# Side-chain preferences at a minibinder interface with a DUF2442 protein

A tryptophan set in a loop is the most distinctive residue of the site examined here, on a DUF2442 domain-containing protein from Burkholderiales. Its broad indole ring shares the site with an arginine-bearing loop, a pair of adjacent acidic residues and a partly hydrophobic helix.

The target sequence was: MPIKARPFGCQEQFDWGADIHSVSYDGRLSIRVLRNRNRDDGIEVTFSQIDGFRLLDEVPLAEYWIAEDFPSGYPVLEVFDGGWAKEETARLGYTEQQREWMIVTAGACVSVFSKHEPEIHDAVWPAKV

The starting design, a 65-residue minibinder that met the target with two helices and the loop between them, was: NRPRLIYAVKKEIERIKDRFFRFKPELEYYWKVEGEISKERYKKALNMFYRKSIVLINLILEKLQ

The two are predicted to dock like this:
Amino acid sequence: MPIKARPFGCQEQFDWGADIHSVSYDGRLSIRVLRNRNRDDGIEVTFSQIDGFRLLDEVPLAEYWIAEDFPSGYPVLEVFDGGWAKEETARLGYTEQQREWMIVTAGACVSVFSKHEPEIHDAVWPAKV
Amino acid sequence: NRPRLIYAVKKEIERIKDRFFRFKPELEYYWKVEGEISKERYKKALNMFYRKSIVLINLILEKLQ
Repeated sequence: MPIKARPFGCQEQFDWGADIHSVSYDGRLSIRVLRNRNRDDGIEVTFSQIDGFRLLDEVPLAEYWIAEDFPSGYPVLEVFDGGWAKEETARLGYTEQQREWMIVTAGACVSVFSKHEPEIHDAVWPAKV
Repeated sequence: NRPRLIYAVKKEIERIKDRFFRFKPELEYYWKVEGEISKERYKKALNMFYRKSIVLINLILEKLQ
């Protein structure tokens, strides 16, 4: 059960009301995260290449949230031990663990497999209604 | 259209409450069944989730102002 993660690319901690504005894929995966659901600003996280992703409610991800010293409040994490990457590596018989990234908000989390670090930029968009 | 807004707000709050009630048994499982976390870790995690739920409800209620 030991899942280990660290913040990546954004030193700001969002409040517990952070929200996914949108997820889009057109050969690149872009995730827009609002600082909270009533704001129009946040970050855009873009992966130039991915091997897969999932969007899950936070309840089925409980094993992440109970992990000792799991970073709290950061919108982007790299999971470097345990987690989905370990499960998939074992299932597929790979000898090298895939890199797992998490974009964390209050209700939904996007997990991404990518060999490359995402690009992260501040941005402004209309708030999700 | 205020009646539709009020209805939408109520539905979102009900969804947040439902998520809390689904999360609590998950935490109890890790504490009582698997023994993966202590009672203290269980209480801390549950309290954090409760406080997050309050923050979300307050943000939703701001739409009525």

All structures and binding outcomes described here came from computation, and none was measured. Each variant was made from, and compared with, the best design up to that point, called the reference.

## The target helix and the flanking loops

R41H left predicted affinity essentially unchanged. Arginine 41, in the binder's second helix, had formed a hydrogen bond to the backbone of target I66. Histidine kept that bond and also rested against I66, so either side chain appeared able to serve as the donor. The starting design remained the reference.

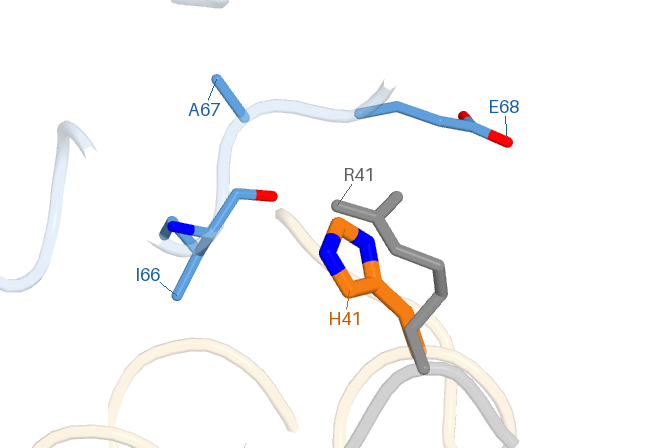
Binder mutation R41H beside target I66, A67 and E68, with the old side chain in gray, the new one in orange and target residues in blue. Only one of the repeated predictions is pictured each time, with dashes for its possible hydrogen bonds; the text follows the consensus of the predictions, so the two can differ.

E36K, M48K and L59Q together were expected neither to help nor to hurt, and were not retained. In the binder's loop, K36 settled against target M1, while K48 in the second helix lay against target W16 and hydrogen-bonded to S72. Further along that helix, Q59 preserved leucine's backbone hydrogen bond to target N38, but its packing moved from G17, R37 and N38 to N36 and R37. Binder R19 lost its salt bridge to target E58, so gains and losses may have cancelled.

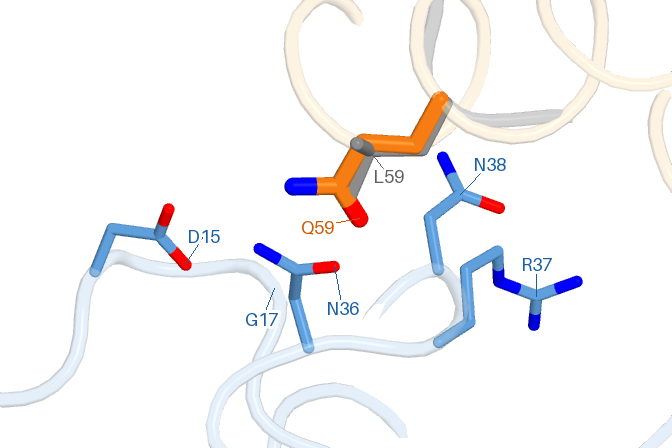
Binder mutation L59Q with target D15, G17, N36, R37 and N38.

With R19N, V33E and R41Q, predicted affinity decreased sharply. The variant could not be placed reliably on the target, leaving only the old contacts as a guide. From the first helix, binder R19 had formed salt bridges with target D57 and E58 and hydrogen bonds to the backbone of A106 and G107. A short, neutral asparagine could hardly replace that network. Binder V33 had no stable contact and R41 only its bond to target I66, making R19N a plausible but unisolated cause.

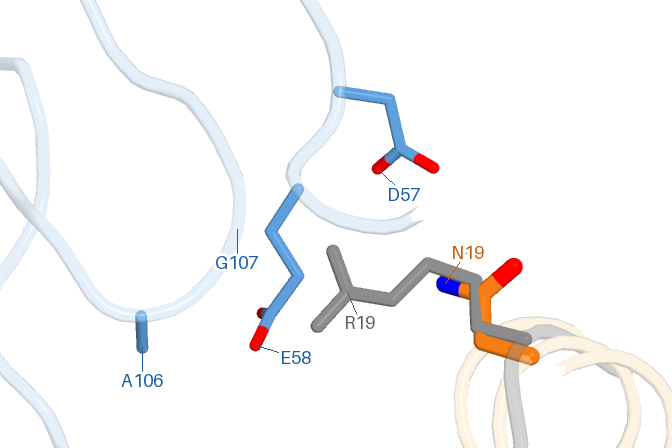
Binder mutation R19N, overlaid on the reference pose, with target D57, E58, A106 and G107.

L59N alone was expected to hurt severely, and no dependable complex emerged. Binder L59 had fitted against target G17, R37 and N38. Since glutamine had been tolerated here alongside other mutations, polarity seemed an incomplete explanation. Asparagine may have offered neither the hydrophobic surface of leucine nor the reach of glutamine.

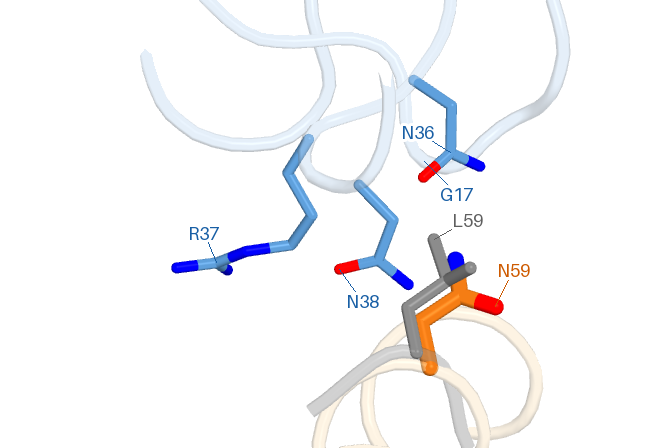
Binder mutation L59N with target G17, N36, R37 and N38.

Combining R41H, K52M and V55I produced a large decrease in predicted affinity and left the binding mode unresolved. In the second helix, binder K52 had lain against target W16 and A106 while pairing with E58, and binder V55 had also contacted W16. Methionine removed the charge, and isoleucine added bulk beside the indole. Because R41H had been neutral alone, suspicion fell on these two mutations.

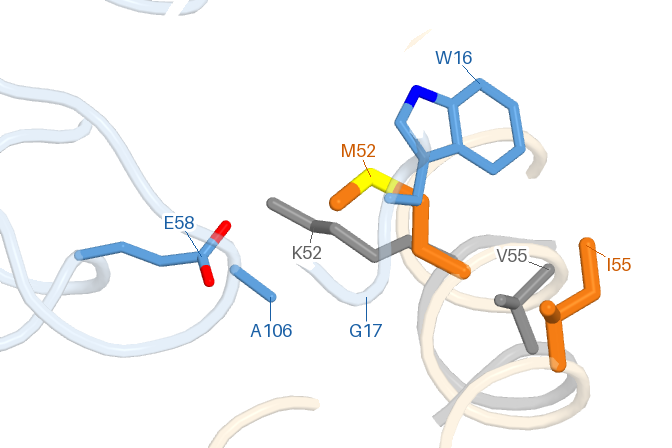
Binder mutations K52M and V55I, overlaid on the reference pose, with target W16, G17, E58 and A106.

## The surface around target V59

F23W made no appreciable difference to predicted affinity and was not kept. Phenylalanine 23, in the binder's first helix, had covered target V59, A62 and W65. Tryptophan retained these partners and added packing and a hydrogen bond with E58. However, binder F49 lost contact with target E58 and binder K52 with target A106, suggesting that the larger ring gained at its neighbours' expense.

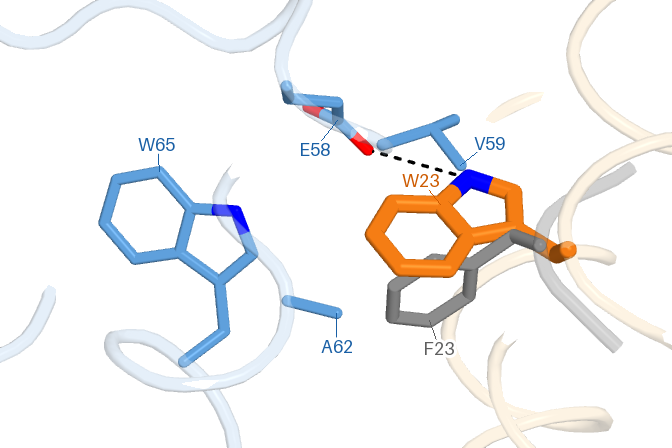
Binder mutation F23W with target E58, V59, A62 and W65.

Predicted affinity fell steeply for the variant carrying F23E, I37V and R51M, whose position on the target was uncertain. Glutamate 23 would have brought a negative charge to a hydrophobic patch beside target D57 and E58, probably a poor match. The other mutations altered binder residues that had touched target I66 and W16, respectively, and may also have contributed.

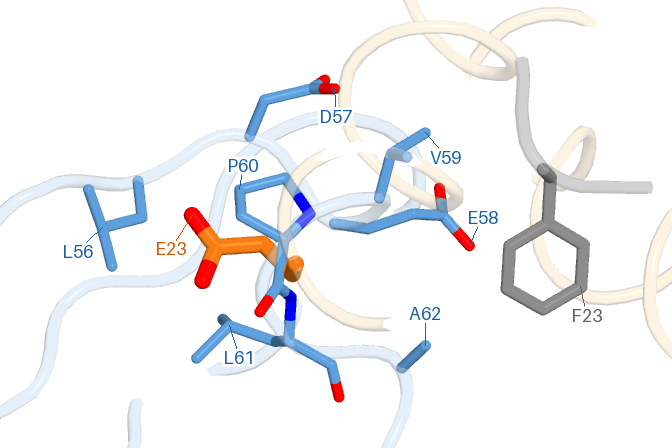
Binder mutation F23E, overlaid on the reference pose, with the target segment from L56 to A62.

F23M increased predicted affinity greatly, and this variant became the reference. Methionine lay against target E58 and V59, giving up the ring's contacts with A62 and W65. Binder Y30 now reached target A62 and binder R19 fitted against target E58 and G107, although binder L59 left target G17. A slimmer, flexible hydrophobic side chain may have allowed the first helix to seat better than either aromatic ring did.

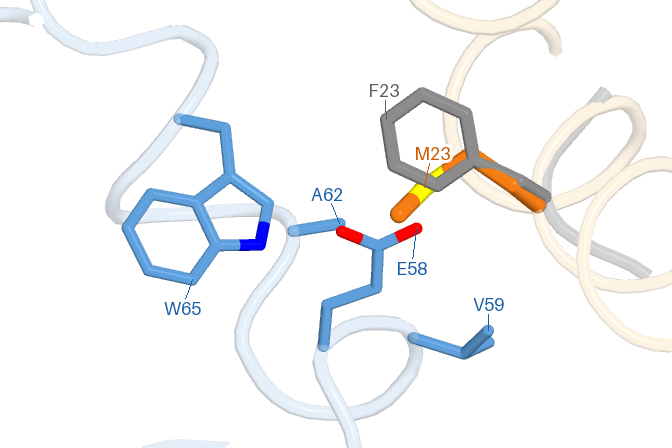
Binder mutation F23M with target E58, V59, A62 and W65.

## Target W16, R37 and the acidic pair

Y30V, K52A and K63Q were together expected to hurt badly, and gave no trustworthy arrangement of the two chains. Valine was probably too small to span target A62, E63 and I66 as binder Y30 had. Alanine could supply neither K52's salt bridge to target E58 nor its long contact with W16. Any relief from removing binder K63's positive charge near target R37 was apparently outweighed.

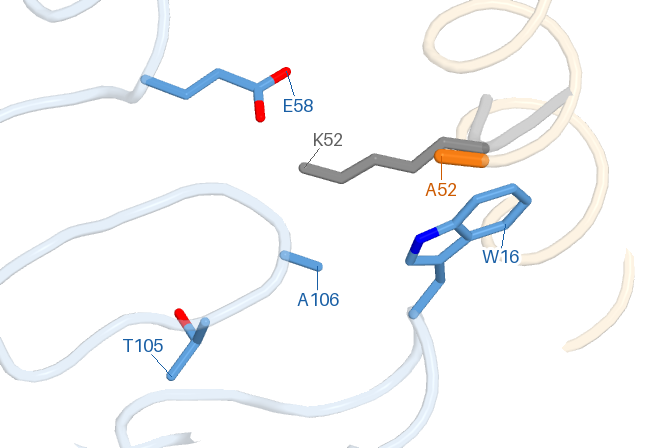
Binder mutation K52A, overlaid on the reference pose, with target W16, E58, T105 and A106.

With A45L, R51Q and I60E, predicted affinity increased, and all three second-helix mutations joined M23 in the new reference. Leucine 45 reached target I66, where alanine had made no lasting contact, and glutamine 51 stayed against target W16 as arginine had. Glutamate 60 replaced a nonpolar contact with target R37 by a salt bridge. Elsewhere, binder R41 gained a hydrogen bond to the backbone of target A67, while several polar contacts disappeared, including the salt bridge from binder R19 to target D57. The added packing and charge pairing were plausible benefits, but no mutation was tested separately.

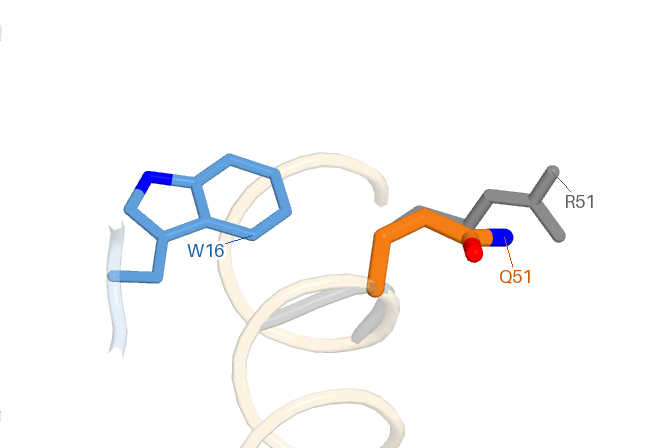
Binder mutation R51Q with target W16.

R19K, R22M and L59E lowered predicted affinity by a wide margin. Lysine 19 formed salt bridges with both target D57 and E58, so its contacts suggested no obvious defect. Methionine 22 still touched target V59 but lacked arginine's salt bridge to D57. Glutamate 59 hydrogen-bonded to target N36, yet gave up leucine's packing and its backbone bond to N38, and sat near the like charge of target D15. These last two mutations seemed the likelier liabilities.

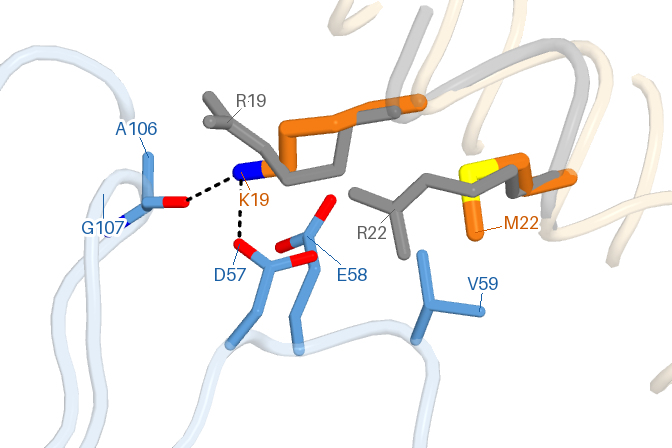
Binder mutations R19K and R22M with target D57, E58, V59, A106 and G107.

The single mutation L56A caused a large decrease in predicted affinity. Leucine had extended from the binder's second helix to target A106, whereas alanine made no consistent contact, and binder K63 also lost touch with target N38. The truncation probably left a gap where hydrophobic bulk had supported the helix against the target loops.

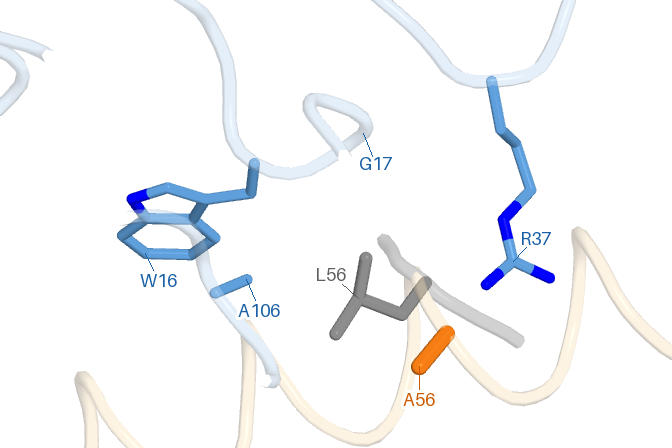
Binder mutation L56A with target W16, G17, R37 and A106.

## The first binder helix and neighbouring contacts

Predicted affinity held level with E26V, Y30F and M48E, which were not adopted. Phenylalanine 30 reproduced tyrosine's contacts with target A62, E63 and I66, implying that the hydroxyl was dispensable. Binder position 26 only grazed target V59 and A62 with either side chain. Glutamate 48 largely withdrew from target W16, where methionine had rested, at no evident net cost.

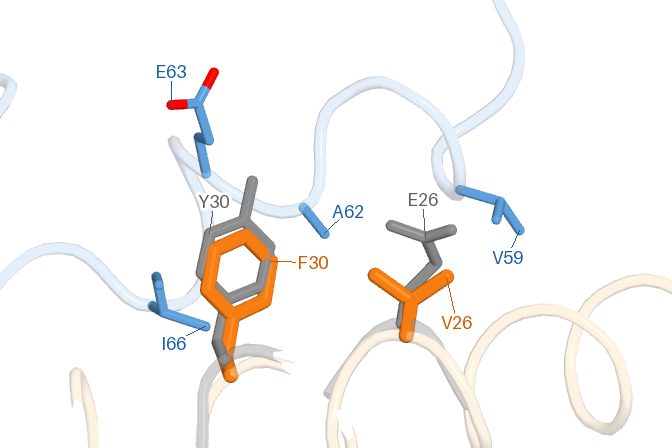
Binder mutations Y30F and E26V with target V59, A62, E63 and I66.

R22N was expected to hurt. Asparagine maintained the contact with target V59 but lost the salt bridge to D57. In this reference, binder R19 no longer formed a salt bridge with that aspartate, so the decrease plausibly reflected an acidic group left without its countercharge.

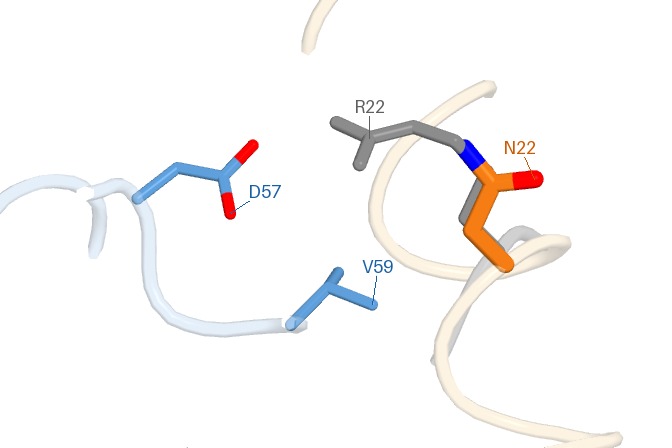
Binder mutation R22N with target D57 and V59.

After E26T, predicted affinity was about the same, and the reference stood. Like glutamate, threonine merely brushed target V59 and A62, consistent with a peripheral position. Binder R19 lost its packing and salt bridge with target E58, and the contacts did not explain why this went unpenalized.

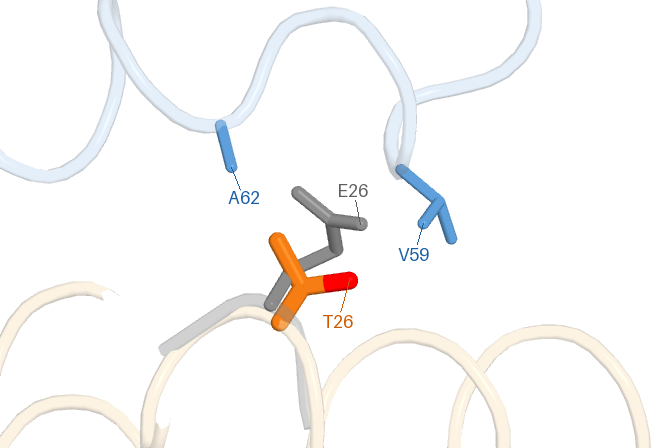
Binder mutation E26T with target V59 and A62.

A steep decrease in predicted affinity followed R19L, L27A and L59F, with no well-defined complex to inspect. Leucine 19 could not have paired with target E58 as arginine had, and phenylalanine 59 may have crowded target N36 and R37. Binder L27 had scarcely reached target I66, though it might have supported the binder's own fold. These effects could not be separated.

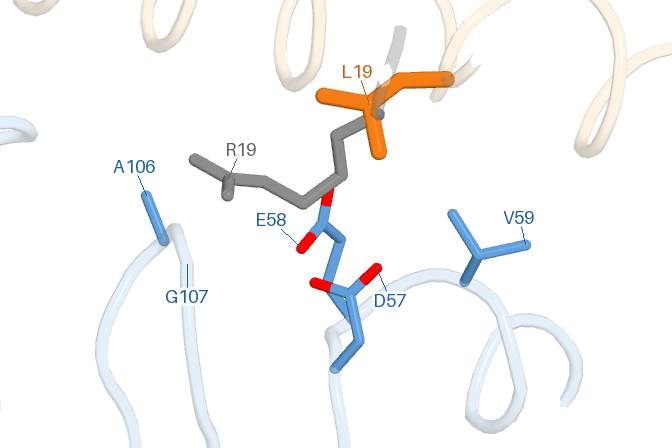
Binder mutation R19L with target D57, E58, V59, A106 and G107.

The variant combining K52F, L56A and L59E was predicted to bind far more weakly, and its placement was unreliable. L56A had already been very costly alone and might have sufficed. In addition, phenylalanine 52 removed a positive partner for target E58, while glutamate 59 put a charge where leucine had nestled against target N36 and R37.

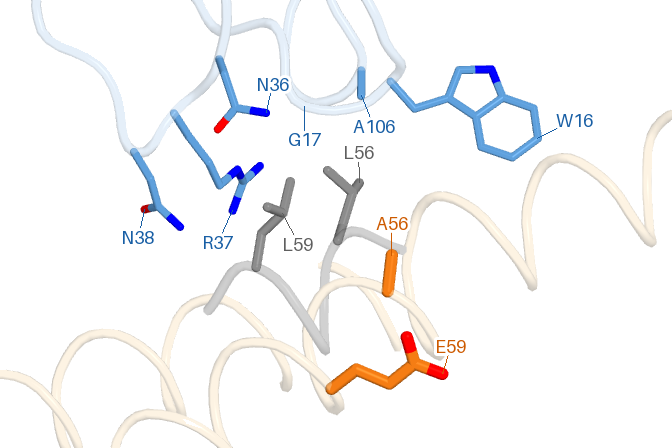
Binder mutations L59E and L56A, overlaid on the reference pose, with target W16, G17, N36, R37, N38 and A106.

M23N decreased predicted affinity drastically, leaving no credible bound structure. Binder M23 had lain along target E58 and V59, and a short polar amide probably could not cover the same surface. This reading agreed with the earlier variants, in which phenylalanine, tryptophan and methionine supported a modelled complex and the combination containing glutamate did not.

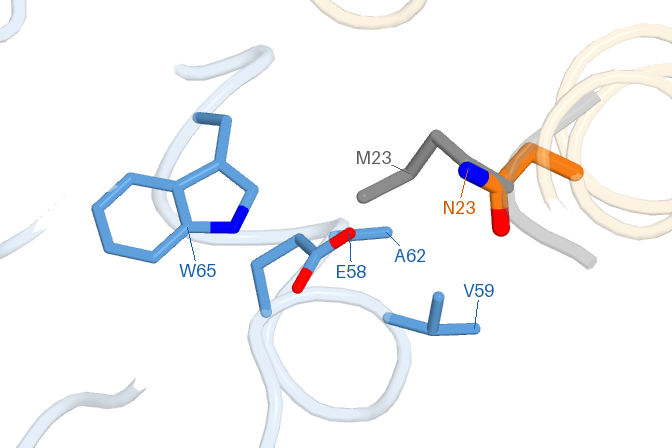
Binder mutation M23N with target E58, V59, A62 and W65.

## The interface as a whole

The best design overall carried F23M, A45L, R51Q and I60E, and had a confidently modelled interface and far higher predicted affinity than the start. Its sequence was: NRPRLIYAVKKEIERIKDRFFRMKPELEYYWKVEGEISKERYKKLLNMFYQKSIVLINLELEKLQ

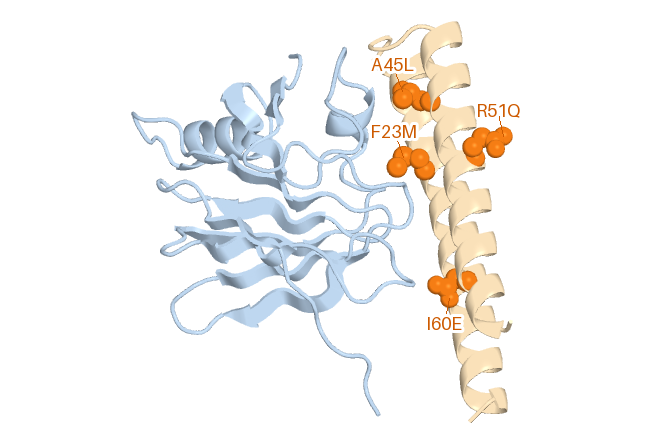
The whole final complex, with the target in pale blue, the binder in pale orange and side chains that differ from the start as orange spheres.

On the binder's first helix, the predictions favored a flexible hydrophobic methionine at 23 against target E58 and V59, and an arginine at 22 opposite target D57. On the second, they favored leucine at 56 against target A106 and leucine at 59 beside target N36 and R37, although glutamine was tolerated at 59 in one combination. Single mutations supported each of these four preferences.

Evidence from combined mutations was less direct. It pointed to positive side chains at binder positions 19 and 52 near the target's acidic pair, an aromatic ring at 30 and leucine at 45 against the target helix, and glutamate at 60 facing target R37. Binder positions 26 and 48 appeared permissive, and 41 accepted histidine. The changes to avoid, according to the predictions, were short polar or acidic residues at 23 and 59, truncation at 56, and loss of the positive charges facing target D57 and E58.